# Nanobody substitutions against a YokE-like PH domain protein

The target is a YokE-like PH domain-containing protein from Bacillaceae, possibly a single domain of it: MIADLQILHQQLKKNETIQGSIRCSLEVFIYKKIVRPGMLAATEKRLIFCADSIPGNELIESFDYANIEAIQLTRNLMNQYITIKYKKDTIKFKQLISEDIEDFMTKIKTYK

The starting binder is a nanobody (VHH): EVQLVESGGGLVKPGGSLRLSCAASGFTFSEFVMAWFRQAPGKEREFVSAISIGGSTDYADSVKGRFTISRDNAKNSLYLQMNSLRAEDTAVYYCAAFNPKSPRSESNYWGQGTLVTVSS

In silico complex, binder last:
């Protein structure tokens, strides 16, 4: 199953709306670093990531703004990624697919 | 309370064998990816072996063919059979558990370690 806005809408709370979304890959550590492609959405309250999945390997991660200590968009000729400092963890979103990543970052900063 | 308790470490001559065990409690063992790591004096902790929920195994190149990882979900236990031991295998060996559906650091667990010394 490919993650999309319909799946993300199912995760929303009352009076919560998606302000922007991008396709990207979440970097995870399970004894080694791997990436999970999916969709990252910004709401008024949090970032939500839903991975592309099959039954049994679903991954949905939520990052409330109150616990995001830092967020950074890094760009160079070869790479573009978003790093967040969430509680004790450094979370990285790679392989960003967006027509306007700066607009997405502005949405996050507006509500964070 | 989550606990991972390693045992079976000790002193062994090169070419010898040891079997490490890790007893797990406080979480649903069968839902975690289990792994062994090791740390030699003055070195960084390094990956040794892992076993998935479905039983698929992975090994560091340095131990392939000599070490065998296994799990027993009924006993909440992880094992490492170490054969053909070499001096470079000397390290503290750690049991680790990783939740594949929530892979943040707060969902991962580590044991205290067991010392393996391979010496002539």
């Amino acid at each position: 199953m490919i993650a999309d806005l319909q799946i993300l809408h199912q995760q929303l709370k009352k009076n919560e709306t998606i302000q922007g979304s991008i396709r990207c890959s979440l970097e995870v550590f399970i004894y080694k670093k791997i990436v999970r492609p999916g969709m990252l959405a910004a709401t008024e309250k949090r970032l939500i990531f839903c991975a592309d999945s099959i039954p049994g390997n679903e991954l949905i991660e939520s990052f409330d703004y109150a616990n995001i200590e830092a967020i950074q968009l890094t760009r160079n000729l070869m790479n573009q990624y978003i790093t967040i400092k969430y509680k004790k963890d450094t979370i990285k979103f790679k392989q960003l697919i967006s027509e306007d990543i700066e607009d997405f970052m502005t949405k996050i900063k507006t509500y964070k | 309370e989550v606990q991972l308790v390693e045992s079976g470490g000790g002193l062994v001559k090169p070419g010898g064998s040891l079997r490490l065990s890790c007893a797990a409690s406080g979480f649903t063992f069968s839902e975690f990816v289990m792994a062994w790591f090791r740390q030699a004096p003055g070195k960084e902790r390094e990956f040794v072996s892992a076993i998935s929920i479905g039983g698929s195994t992975d090994y560091a190149d340095s131990v392939k063919g000599r070490f065998t990882i296994s799990r027993d979900n009924a006993k909440n236990s992880l094992y490492l059979q170490m054969n053909s031991l070499r001096a470079e295998d000397t390290a503290v060996y750690y049991c680790a558990a990783f939740n594949p559906k929530s892979p943040r650091s707060e969902s991962n667990y580590w044991g205290q370690g067991t010392l393996v010394t391979v010496s002539s």

The site combines target strand residues, including L26, V28, R36, E61 and D89, with loops at I30–K32, G56–E58 and K87–K88. At the start, binder V33, F37, F47, A50, D58 and F98 surround target Y31, while more of CDR3 reaches across the strands. Numbering is sequential along each chain, not by an antibody scheme.

All structures and outcomes here come from computational prediction, with no assay behind them. Each variant makes binder substitutions in the template, the best design so far, and is compared with it.

Variant 1. D58E lengthens a CDR2 aspartate that lies against target Y31, hydrogen-bonds to it and forms a salt bridge with target K32. Predicted affinity is about the same, and the template keeps D58. Glutamate makes the same contacts, suggesting that either acid fits.

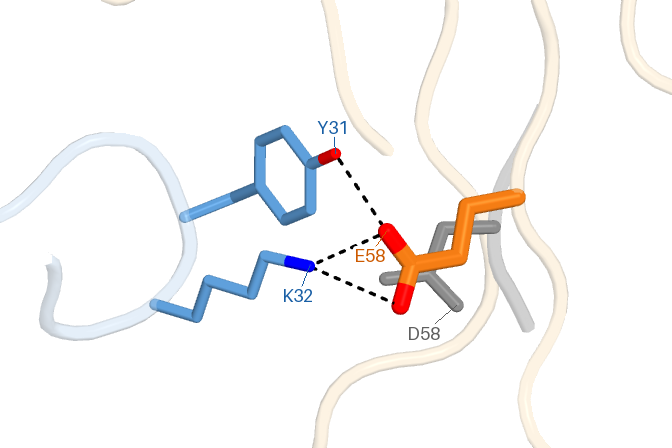
D58E beside target Y31 and K32, with the old side chain gray, the new one orange and target residues blue. The close-ups each come from a single predicted structure, whose polar contacts are dashed; the discussion ignores those that don't recur across predictions.

Variant 2. P103A replaces a CDR3 proline resting on target V28, I30 and L59. The modelled interface improves, and this becomes the template. Alanine contacts target L26, V28 and E61, and its backbone hydrogen-bonds to E61. Binder S102 also bonds to that glutamate, while binder R104 trades its salt bridge there for contact with target Y86. Proline has no backbone NH, so supplying one probably helps the loop engage the carboxylate.

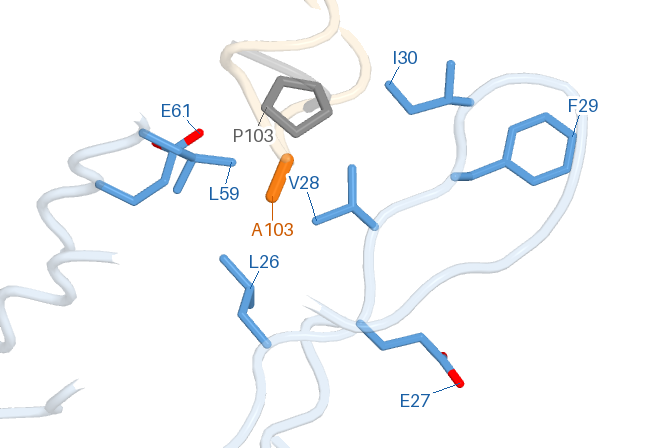
P103A among target L26, V28, I30, L59 and E61.

Variant 3. K101Y removes a CDR3 lysine that forms a salt bridge with target E58. Predicted affinity falls. Tyrosine lies against target N57, and two other contacts disappear: binder V33 with target I30, and binder A103's packing against target E61. The ring apparently does not repay the lost charge pair and packing.

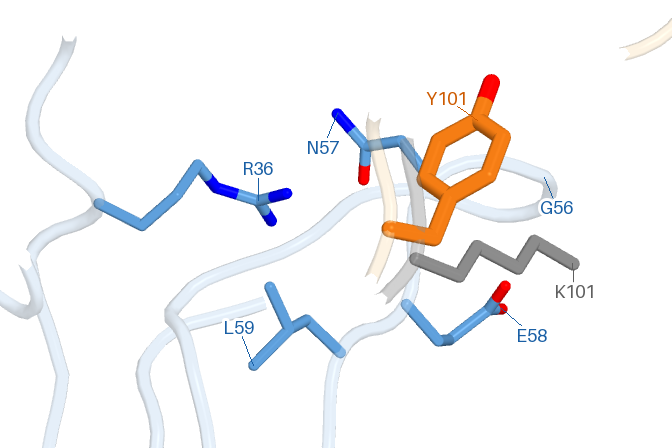
K101Y near target G56, N57 and E58.

Variant 4. F98T changes the CDR3 phenylalanine that covers target F29, I30 and Y31. The result is a large predicted loss. The binder can no longer be placed reliably, plausibly because a small, polar threonine cannot replace the ring's broad nonpolar surface.

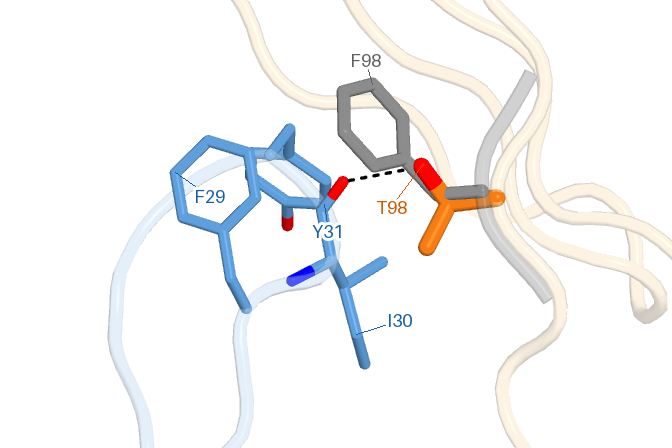
F98T with target F29, I30 and Y31.

Variant 5. S102N exchanges the CDR3 serine that hydrogen-bonds to target E61. Predicted affinity is lower. Asparagine only grazes target I30, L59 and E61, although binder R104 regains its salt bridge to E61. The longer amide seems poorly placed to reproduce the hydroxyl's bond.

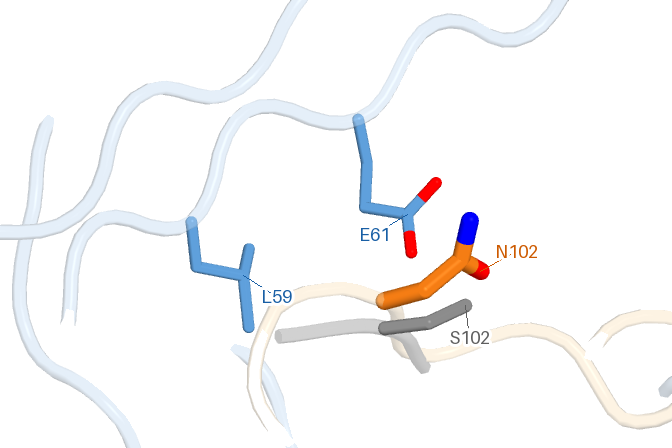
S102N beside target L59 and E61.

Variant 6. F98S, K101H and S105R alter CDR3 together. In the template, F98 covers target F29–Y31, K101 pairs with target E58, and S105 bonds to target D89 through both backbone and side chain. The modelled interface deteriorates sharply, leaving no dependable binding geometry. Losing the ring could suffice, given variant 4, but the three effects cannot be separated.

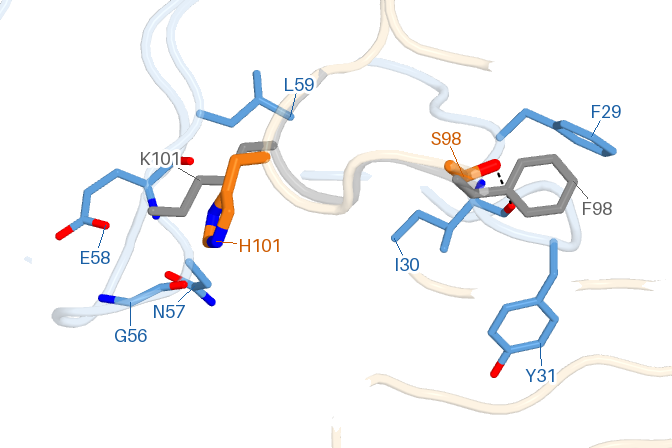
K101H and F98S with target F29–Y31 and G56–L59.

Variant 7. P100F replaces a CDR3 proline that only brushes target I30, R36 and L59. Predicted affinity rises, and the substitution joins P103A in the template. F100 lies against target N57 and makes a backbone hydrogen bond to target R36. These additions appear to outweigh the loss of binder V33's contact with target I30 and of the salt bridges from binder D58 and K101 to target K32 and E58, respectively. Either the ring or release from proline's backbone constraint could be responsible.

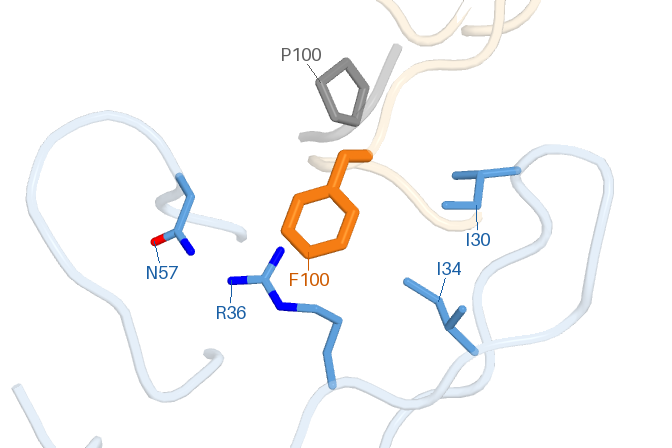
P100F among target I30, I34, R36 and N57.

Variant 8. F98Y, F100W and R104V are combined in CDR3. Beforehand, F98 contacts target F29–Y31, F100 engages target R36 and N57, and R104 rests on target Y86, pairing with D89 near the like-charged K87. Predicted affinity decreases steeply. The new residues still contact target F29–Y31, N57 and Y86, and binder E106 gains a salt bridge to target K87, but the R36 hydrogen bond and D89 salt bridge are gone. Those losses may matter, as may the added hydroxyl at 98; no single substitution can be blamed.

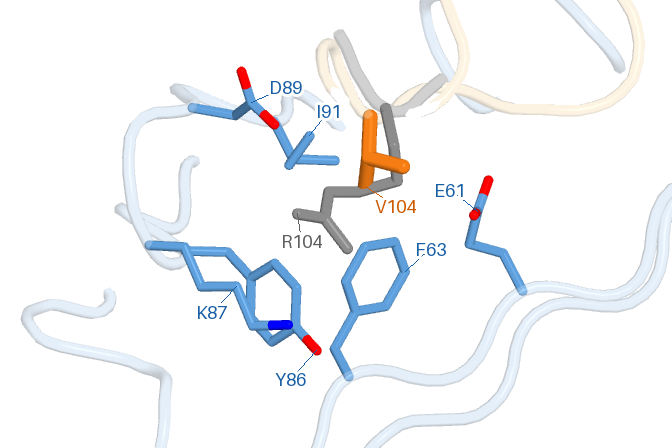
R104V near target Y86, K87 and D89.

Variant 9. A103L enlarges the alanine that touches target L26 and bonds through its backbone to target E61. A large predicted loss follows, and the binder's position becomes uncertain. Leucine still has a backbone NH, so the likely problem is too much bulk against the target's strands.

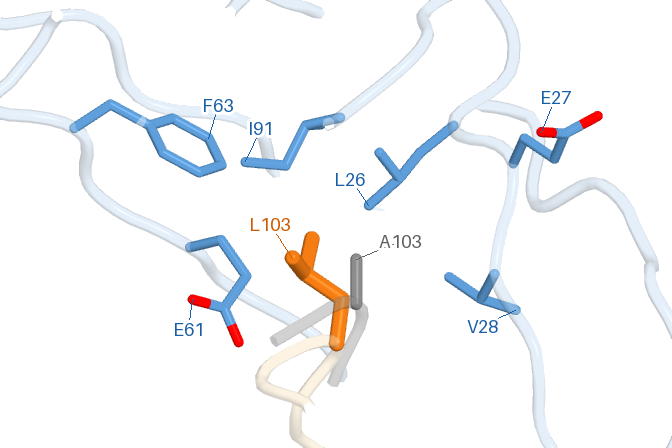
A103L among target L26, V28, E61 and F63.

Variant 10. F32Y changes a CDR1 residue with no stable target contact, while F100P and A103P restore prolines where the backbone bonds to target R36 and E61. Predicted affinity is much lower. Starting contacts return, including salt bridges to target K32 and E58, but both backbone bonds vanish. So do binder S102's bond to target E61 and binder R104's bridge to target D89. Variants 2 and 7 make the prolines the likely cause, although F32Y is not tested alone.

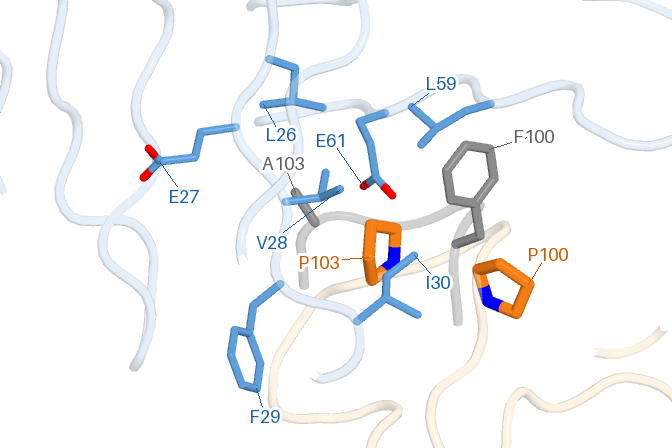
A103P and F100P with target L26–I30, L59 and E61.

Variant 11. D58E is tried in the current template, where the aspartate contacts and hydrogen-bonds to target Y31 but no longer pairs with target K32. Predicted affinity holds roughly steady, so D58 stays. Glutamate keeps the Y31 contacts and restores the salt bridge, which seems to be worth little by itself.

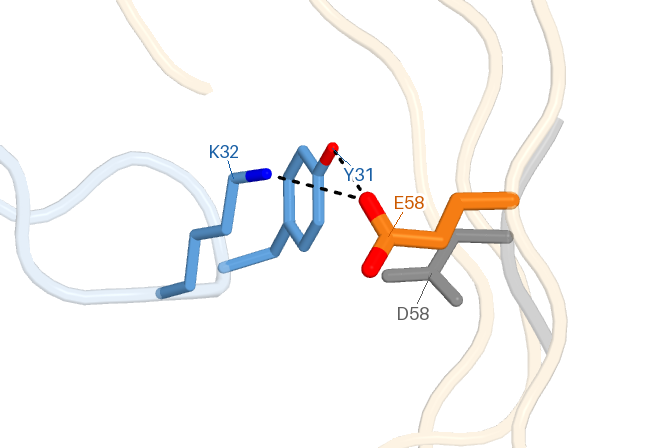
D58E next to target Y31 and K32.

Variant 12. F32Y, I53W and D58E come together. Binder F32 in CDR1 and I53 in CDR2 have no persistent target contact, while D58 engages target Y31. Predicted affinity increases, and all three enter the template. Binder E58 adds the salt bridge to target K32, but neither Y32 nor W53 makes a lasting contact. Since D58E alone changes little, the gain probably needs at least one of the other two, in a way the contacts do not explain.

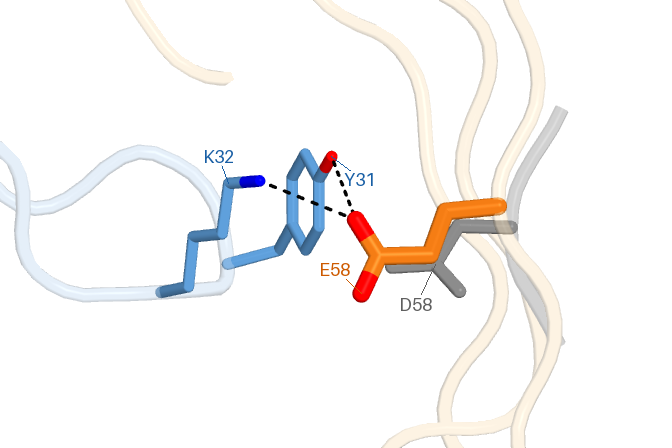
D58E with target Y31 and K32.

Variant 13. S102K puts lysine in place of the serine bonded to target E61. Predicted affinity falls sharply. Lysine merely skims target V28, L59 and E61 and forms no salt bridge, though binder A103 gains packing against E61. As with asparagine, the longer side chain apparently cannot stand in for a well-placed hydroxyl, even with a complementary charge.

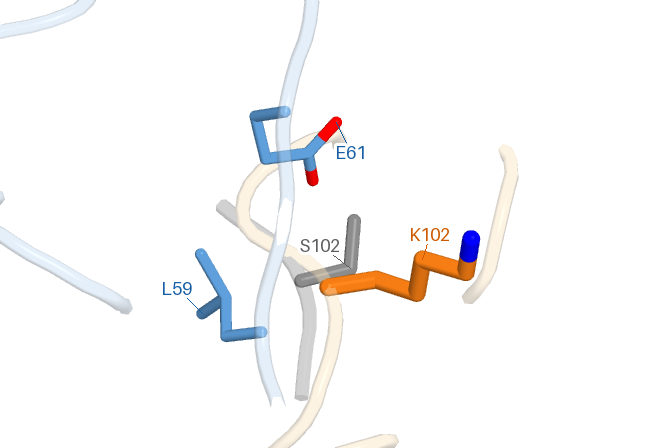
S102K beside target L59 and E61.

Variant 14. A103K replaces the alanine that sits against target L26 with its backbone bonded to target E61. The modelled interface deteriorates severely, and no reliable arrangement of the complex emerges. Together with A103L, this suggests a size limit that applies to charged and nonpolar side chains alike.

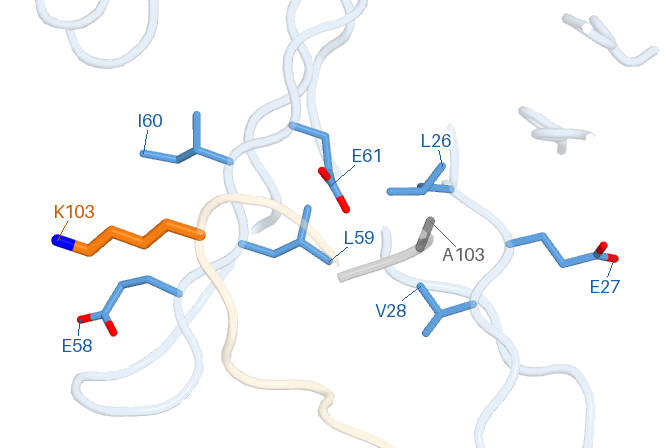
A103K laid onto the template's pose, near target L26, V28, L59 and E61.

Variant 15. F98I swaps the ring covering target F29, I30 and Y31 for a branched aliphatic side chain. Predicted affinity is far lower, and the binder's placement is again unreliable. With both isoleucine and threonine faring badly, the position seems to need the ring's size or flat shape, beyond hydrophobicity alone.

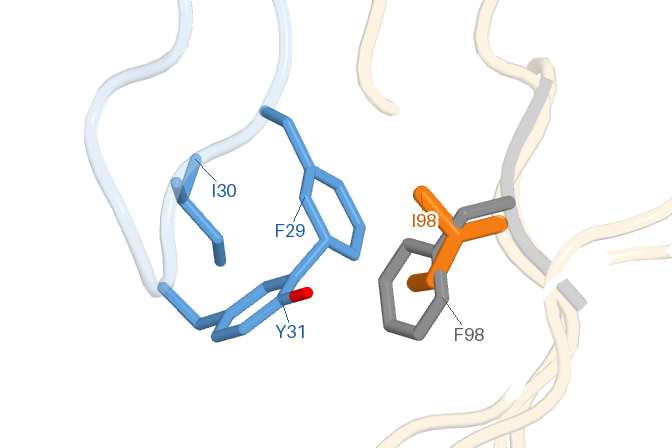
F98I with target F29, I30 and Y31.

Variant 16. E58D shortens the binder glutamate that contacts target Y31 and pairs with target K32. There is no appreciable predicted change, and the template retains glutamate. Aspartate loses the salt bridge but keeps the packing and hydrogen bond with Y31, again suggesting that the bridge contributes little.

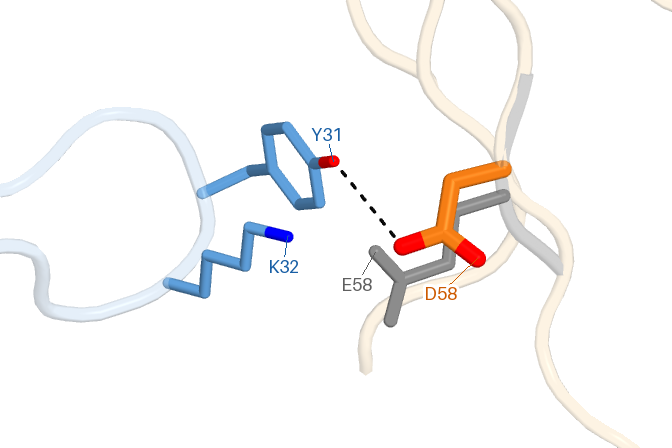
E58D beside target Y31 and K32.

Variant 17. E58R, S102T and R104K change binder residues that respectively engage target Y31 and K32, target E61, and target Y86 and D89. The combination brings a predicted loss. R58 still touches Y31 but loses its hydrogen bond and puts a positive charge near K32. T102 keeps the E61 bond. K104 gives up the D89 bridge, contacts target E61, F63 and Y86, and bonds to the backbone of target S62. The charge reversal is a plausible cause, but it is not isolated.

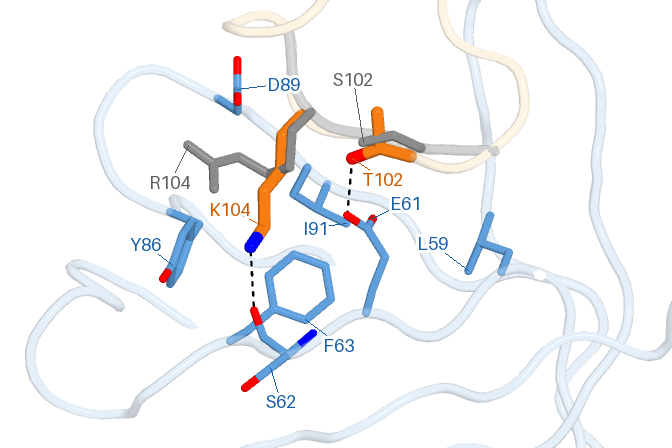
R104K and S102T among target E61, S62, F63, Y86 and D89.

The best design overall is variant 12, which carries F32Y, I53W, D58E, P100F and P103A and has much higher predicted affinity than the start: EVQLVESGGGLVKPGGSLRLSCAASGFTFSEYVMAWFRQAPGKEREFVSAISWGGSTEYADSVKGRFTISRDNAKNSLYLQMNSLRAEDTAVYYCAAFNFKSARSESNYWGQGTLVTVSS

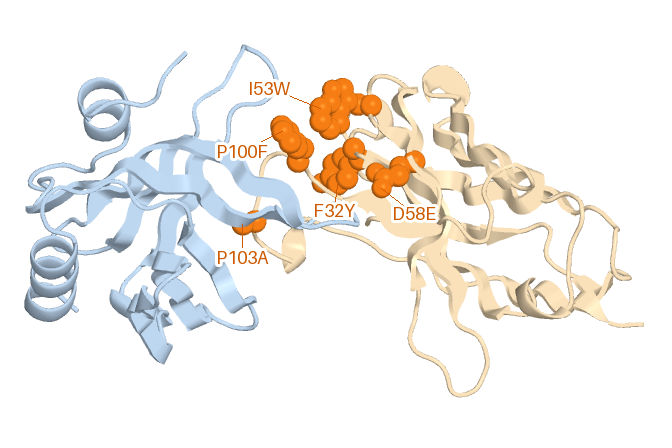
The final complex, with the target pale blue, the binder pale orange and side chains that differ from the start as orange spheres.

The predictions favor a binder that encloses target Y31 with nonpolar V33, F37, F47, A50 and F98, alongside an acid of either length at binder position 58. Phenylalanine is preferred at 98, where it also covers target F29 and I30. Binder Y32 and W53 accompany a predicted gain, but their roles are unresolved.

Along CDR3, the predictions favor hydrogen bonds made at close range. Binder F100 reaches target R36 through its backbone and contacts target I34 and N57. A short hydroxyl at 102 and a small residue with a free backbone NH at 103 together hold target E61. Lysine is preferred to tyrosine at 101, beside target G56–E58, and binder R104 and S105 engage target D89, though neither is varied alone. The choices to avoid, by these predictions, are proline at 100 or 103, longer side chains at 102 or 103, smaller nonaromatic residues at 98 and, more tentatively, a positive charge facing target K32.